# Shaping a minibinder for a RidA family protein

The target is a RidA family protein from Alphaproteobacteria: MVKRLNFPDIIDSDAPFTSVVVDDRYVFMAGVVAADTAVGQALLGDIAAETREVMETIGKLLGKIDLSMSDIVRVDVHLTDIKQMDAMNRVYGTFFEADAYPARTCVQSEGLYGGSLIEVTCVARLSTG

The starting binder has 64 residues and three helices: GISESDREAMRRYSTEALEKMLANLKKLAAEYEKNPGKMPASAYRKIKRDMKYFEAILKERRAQ

The predicted pose of the binder on its target:
């Protein structure tokens, strides 16, 4: 059974997407940008700060369904400037155990919502209860 | 009003850091106003709302 969950206390949007979709064992998360939150919007233009805010926001969303960053199995990263990947990685990596990184793609995109430098999209897996 | 998540996130920043963040929001708003077609109007509305949140928090801190 598919569950469609929004958490406007974390990300408040009237755009046509669902923040978290649960289907069987998997959780499909909408992409997150720094411009989605008040703090993130105020930090736009700083790749390290945007990355930290985005990853923390993802953690908050997962927490709403009793999951954590360790439940993430797939990540897609979009950067407006691929040359910033090392700076992004230095922050991104702190959110995972080094022997448990999710599968990842990182690409350059022409532009992201609100002028954000990074967008992160995750798939998580439910733990068997 | 300001969400609990946003309020919690702001707590970790010094007054000086919040002032720099508000200055960045003002810069972003001004850039949009010069070229409104560059991003969705919804993004501009979020910038203006977020400026009010930062101004309110800073007003509270300066009163202490």

The site centres on a largely helical stretch of the target from A38 to L44, with further contacts at its loop residues D9 and Y113. Every structure and binding outcome here comes from computation, not experiment. Each design mutates the baseline, the best binder up to that point.

## 1. I47L

Q: Binder I47, in helix 3, rests against target Q41. Should I47L be considered a gain-of-binding mutation?

A: Yes, it gains predicted binding and becomes the baseline. Leucine still meets target Q41, while binder S3 and S42 lose hydrogen bonds, so the contacts leave the gain unexplained.

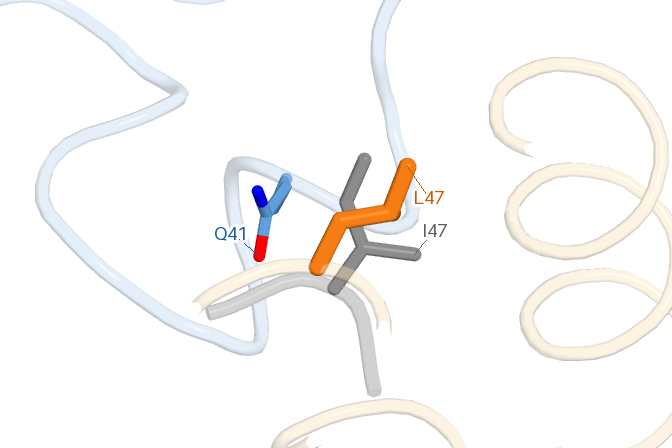
I47L beside target Q41, with the old side chain gray, the new one orange and the target blue. Here and below, any dashes link polar atoms that lie close in one sampled model; the discussion ignores those that don't recur across predictions.

## 2. D6M and K46Q

Q: Binder D6, in helix 1, hydrogen-bonds to the target backbone at A38 and V39, as does K46, in helix 3, at target A35. Is binding lower or higher after D6M and K46Q?

A: Far lower, in the prediction. The binder finds no reliable placement. Methionine cannot reproduce aspartate's hydrogen bonds, a plausible cause, although K46Q may contribute.

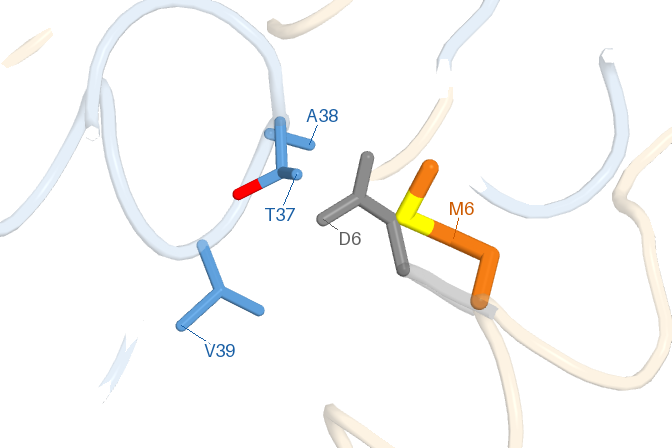
D6M with target T37, A38 and V39.

## 3. D6L and L25K

Q: Binder D6 holds the target backbone, and L25, in helix 2, lies against target Q41 and A42. Suppose someone swaps in D6L and L25K. Is that an upgrade?

A: No, a predicted downgrade. The binder docks differently, with both new residues touching target A42 and the lysine bonding to its backbone. Losing the aspartate may release the original arrangement, but the two effects cannot be separated.

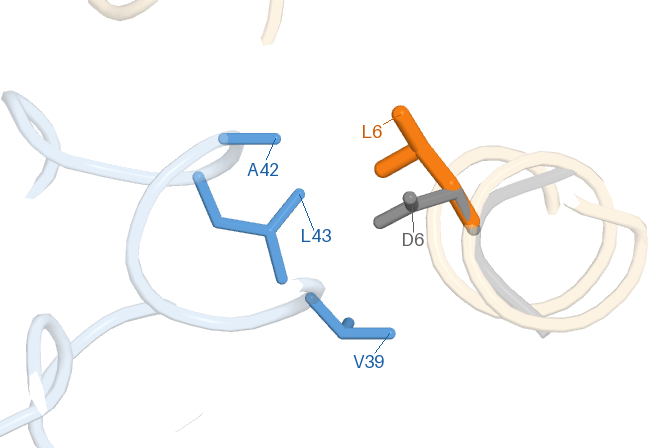
D6L with target V39, A42 and L43, the old binder laid onto the new pose.

## 4. L25R

Q: Should I prioritize L25R, which changes only the leucine lying on target Q41 and A42?

A: No, predicted binding falls sharply. No convincing docked arrangement emerges. This spot probably suits a compact nonpolar side chain better than a long, charged one.

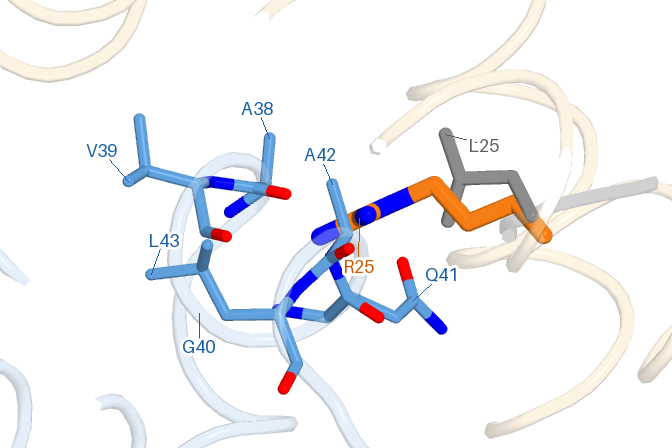
L25R laid onto the earlier pose, with target residues A38 through L43.

## 5. S3A and D50N

Q: Binder S3, in the opening loop, touches target D9 and I10, while D50, in helix 3, touches target A38. Does a design with S3A and D50N bind better or worse than the baseline?

A: Better, by prediction, and both mutations carry forward. A3 has no lasting contact, whereas N50 keeps target A38 and adds a hydrogen bond to Q41. The neutral amide, able to donate as well as accept, may be the better partner, though other hydrogen bonds also come and go.

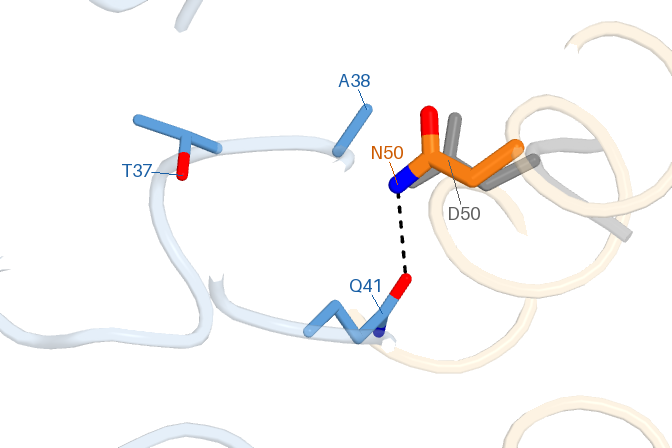
D50N with target T37, A38 and Q41.

## 6. Y13A and L28Q

Q: Binder loop residue Y13 leans on target V39, and L28, in helix 2, on target L44. Do Y13A and L28Q make a gain-of-binding design?

A: Yes, computed binding rises, making this the baseline. A13 lets go of the target, but Q28 retains the L44 contact and bonds to the backbone of target Q41. Binder E4 and D6 also gain bonds to the target backbone. These additions may outweigh the contacts lost.

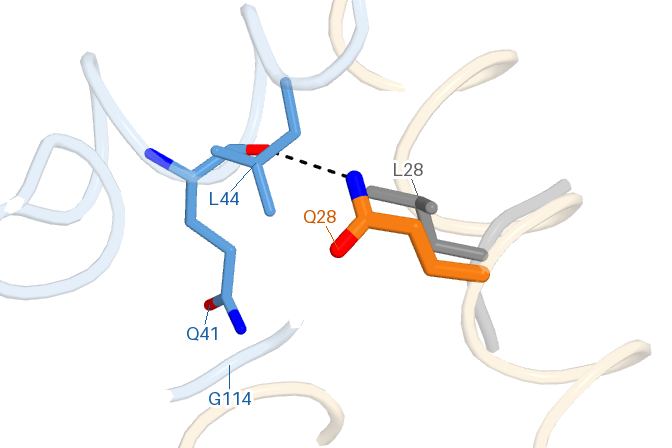
L28Q with target Q41, L44 and G114.

## 7. P40M and A56K

Q: Neither binder P40, in a loop, nor A56, in helix 3, consistently touches the target. Is binding lower or higher after P40M and A56K?

A: Neither; the prediction is essentially the same, and the baseline stays. Both new side chains also remain off the interface, which is probably why.

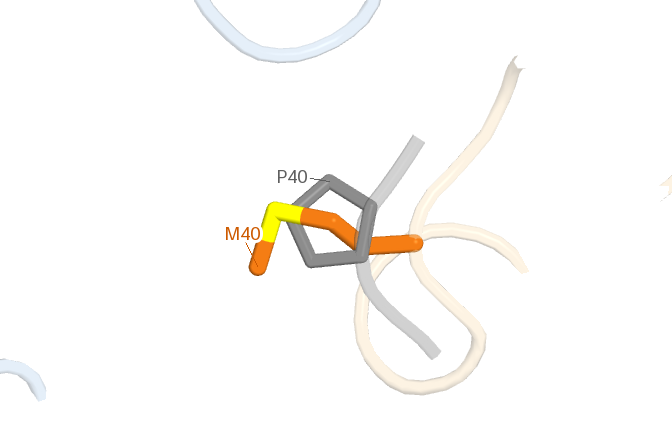
P40M, with no target residue near enough to draw.

## 8. D6Y, A9F and K46R

Q: Binder D6 bonds to the target backbone at A38 and V39, and K46 at A35 and D36. Binder A9, in helix 1, grazes target V39. Would swapping in D6Y, A9F and K46R be an upgrade?

A: No, a large predicted downgrade. The binder has no dependable pose. Aromatic rings may crowd helix 1 against the target just as the aspartate's bonds disappear, but no single mutation can be blamed.

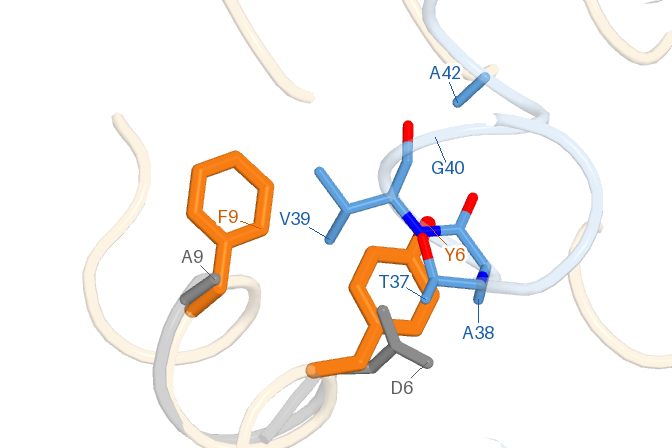
D6Y and A9F laid onto the earlier pose, with target T37 through G40 and A42.

## 9. N24R

Q: Binder N24, in helix 2, nestles against target A42 and bonds to the backbone of A42 and L44. Should I prioritize N24R?

A: No, expected binding drops steeply. Arginine bonds to the target backbone at A42, L43 and L44, yet binder M21 loses target L43 and binder F54 loses target A42. The longer side chain may secure its bonds at the expense of close packing.

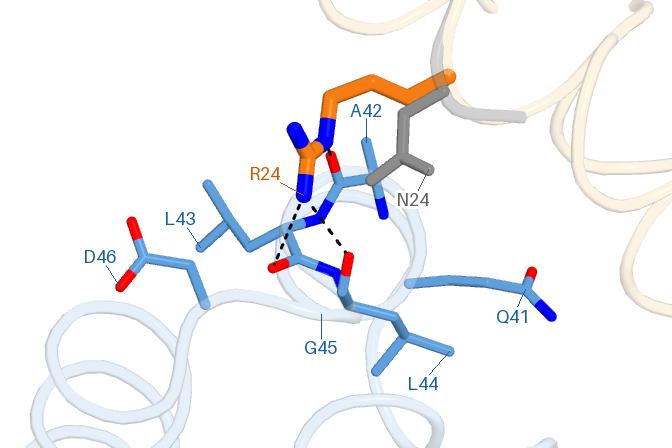
N24R with target residues Q41 through D46.

## 10. K46G and L47A

Q: Binder K46 bonds to the backbone of target A35 and D36, and L47 meets target Q41. If I order K46G with L47A, should I expect better or worse binding?

A: Worse; predicted binding drops. G46 only brushes target Q41, and A47 bonds to it through its own backbone. Despite new contacts with target Y113, trimming these side chains probably removes useful support, and glycine may loosen the helix.

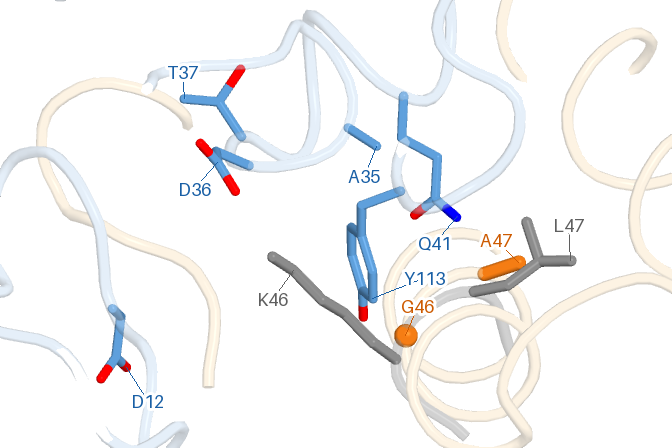
K46G and L47A with target residues including A35, D36 and Q41.

## 11. D6S and N50Y

Q: Binder D6 sits against target T37 through V39, while N50 touches target A38 and bonds to Q41. Should D6S with N50Y count as a gain?

A: No, it loses predicted binding. Serine hardly reaches that stretch, and tyrosine lies across target T37, A38 and Q41 without asparagine's hydrogen bond. Added packing seems not to repay the missing polar contacts.

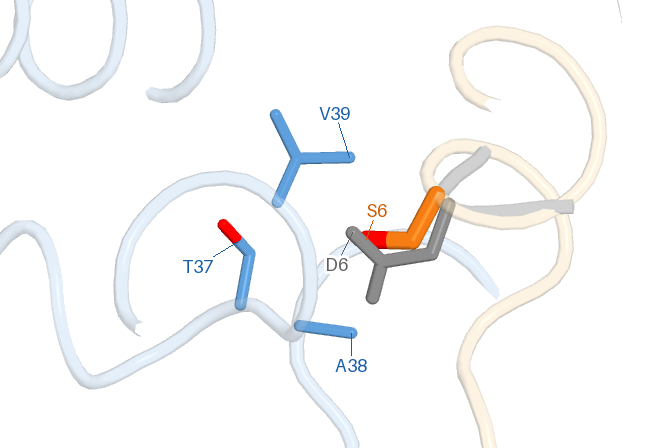
D6S with target T37, A38 and V39.

## 12. D6E, L25F and Q28L

Q: Binder D6 and Q28 both bond to the target backbone, and L25 covers target Q41 and A42. Is binding lower or higher after D6E, L25F and Q28L?

A: Much lower, as modelled. No trustworthy complex forms. Glutamate keeps the charge but lengthens the reach, phenylalanine adds bulk, and leucine removes an amide; any of these could spoil the fit.

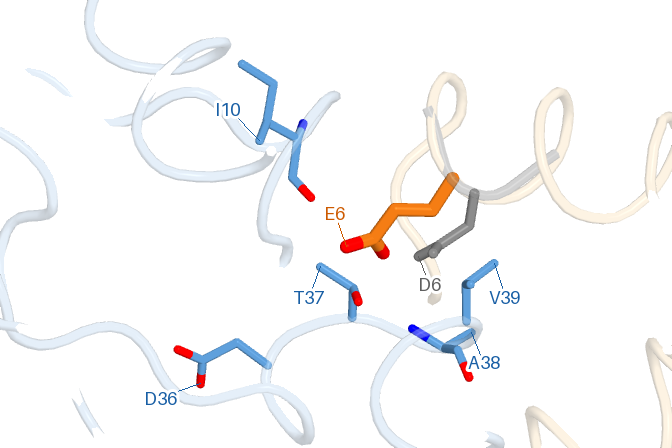
D6E laid onto the earlier pose, with target I10 and D36 through V39.

## 13. L47Y and F54L

Q: In helix 3, binder L47 contacts target Q41, and F54 contacts target A38 and A42. Suppose L47Y and F54L go in. Is that an upgrade?

A: No, a severe predicted downgrade. Y47 only skims target Q41, L54 makes no stable contact, and binder D6 loses its hold on target V39. Tyrosine may be too bulky for its place, leucine too short for its own, or both.

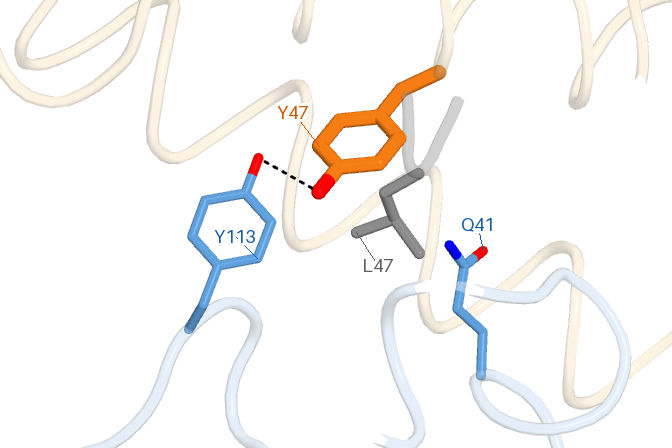
L47Y with target Q41 and Y113.

## 14. M10I, S42H and A43V

Q: Binder M10, in helix 1, grazes target V39. In helix 3, S42 has no lasting contact and A43 touches target Y113. Should I prioritize M10I, S42H and A43V?

A: Yes, predicted binding rises, and all three join the baseline. Binder I10 settles onto target V39, H42 and V43 both press on target Y113, and H42 hydrogen-bonds to it. Fuller contact at both patches probably helps, though the credit cannot be divided.

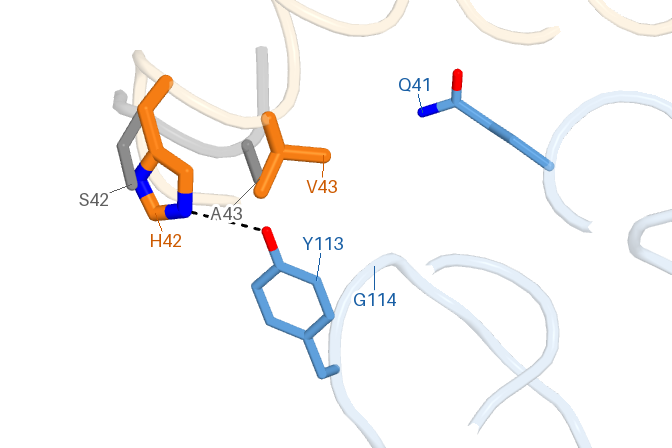
A43V and S42H with target Q41, Y113 and G114.

## 15. N35D and A56K

Q: Binder N35, in a loop, and A56 both lack regular target contact. Does a design with N35D and A56K bind better or worse?

A: Neither; it is predicted to be about the same and is not kept. The new charges find no target partners and presumably face solvent.

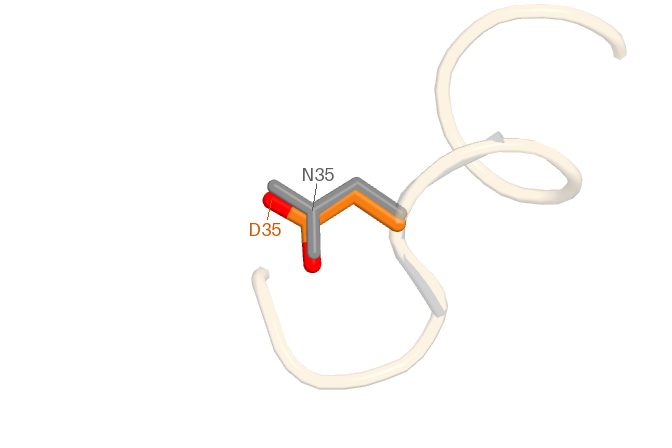
N35D, with no target residue close enough to show.

## 16. L47D and N50R

Q: Binder L47 leans on target Q41, and N50 hydrogen-bonds to it. Should L47D with N50R be considered a gain?

A: No, it loses heavily in the prediction. The binder cannot be placed with confidence. Burying charged groups near target Q41 may cost too much, as may arginine's size.

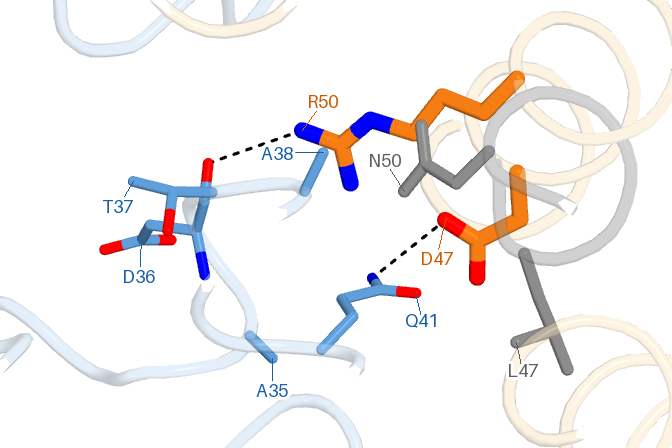
N50R and L47D with target A35 through A38 and Q41.

## 17. R12A and L47V

Q: Binder R12, in helix 1, pairs with target E53 and E56 in the starting design but now has no steady partner. Binder L47 touches target Q41. Is binding lower or higher after R12A and L47V?

A: Neither; computed binding is essentially unchanged, so the baseline stays. A12 remains off the target and valine preserves the Q41 contact. Binder Q28 gains a bond to target Q41 as N50 loses its own, perhaps an even trade.

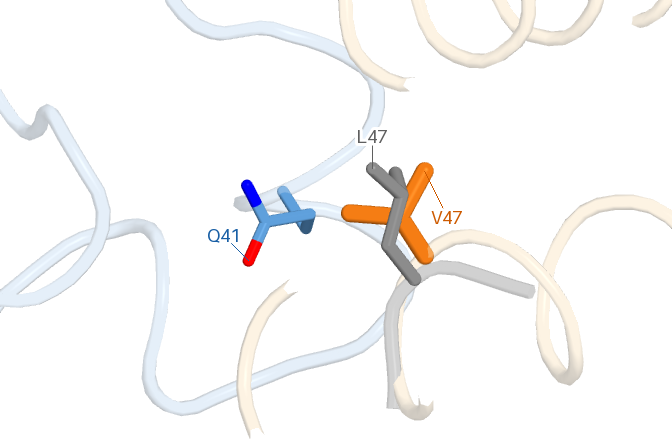
L47V beside target Q41.

## 18. K27R and N35D

Q: Binder K27, in helix 2, and N35 make no sustained target contact. Would swapping in K27R and N35D be an upgrade?

A: No, the prediction is more of a wash, and neither is kept. The replacements do not engage the target either, which likely explains it.

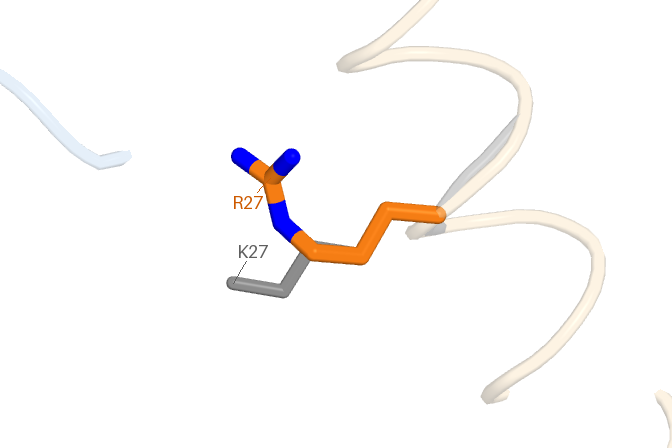
K27R, with no target residue within drawing distance.

## What this target wants

The best design carries I47L, S3A, D50N, Y13A, L28Q, M10I, S42H and A43V. It has a confidently modelled interface and is predicted to bind far better than the start.

Its sequence is: GIAESDREAIRRASTEALEKMLANLKKQAAEYEKNPGKMPAHVYRKLKRNMKYFEAILKERRAQ

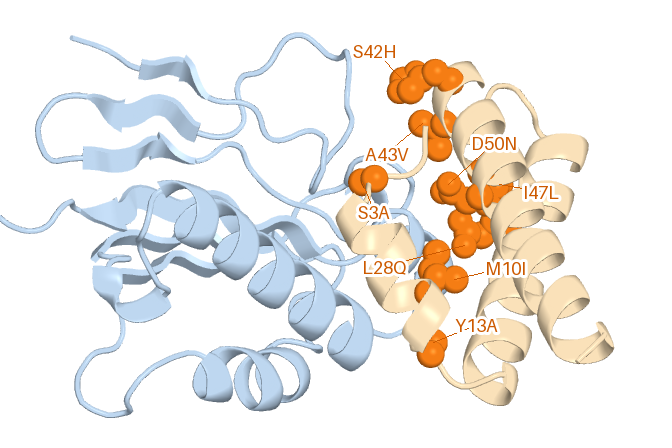
The final complex, with the target pale blue, the binder pale orange and the mutated side chains as orange spheres.

The predictions favor polar side chains of suitable length along the target's exposed backbone: binder D6 at target A38 and V39, N24 at target A42 and L44, Q28 at target Q41, and K46 at target A35. Binder N50 adds a hydrogen bond to target Q41. Every design replacing D6 fares worse, although each also carries other mutations.

They also favor close nonpolar packing, with binder I10, M21, L25 and F54 over the target's V39 to L43 stretch, and leucine or perhaps valine at binder position 47 against target Q41. At target Y113, the preferred design offers histidine and valine from binder positions 42 and 43.

The predictions argue most directly against arginine at binder positions 24 and 25. They also disfavor combinations that put charges at binder positions 47 and 50, strip the side chains from 46 and 47, or enlarge 47 while shrinking 54. Mutations that stay clear of the target make little predicted difference.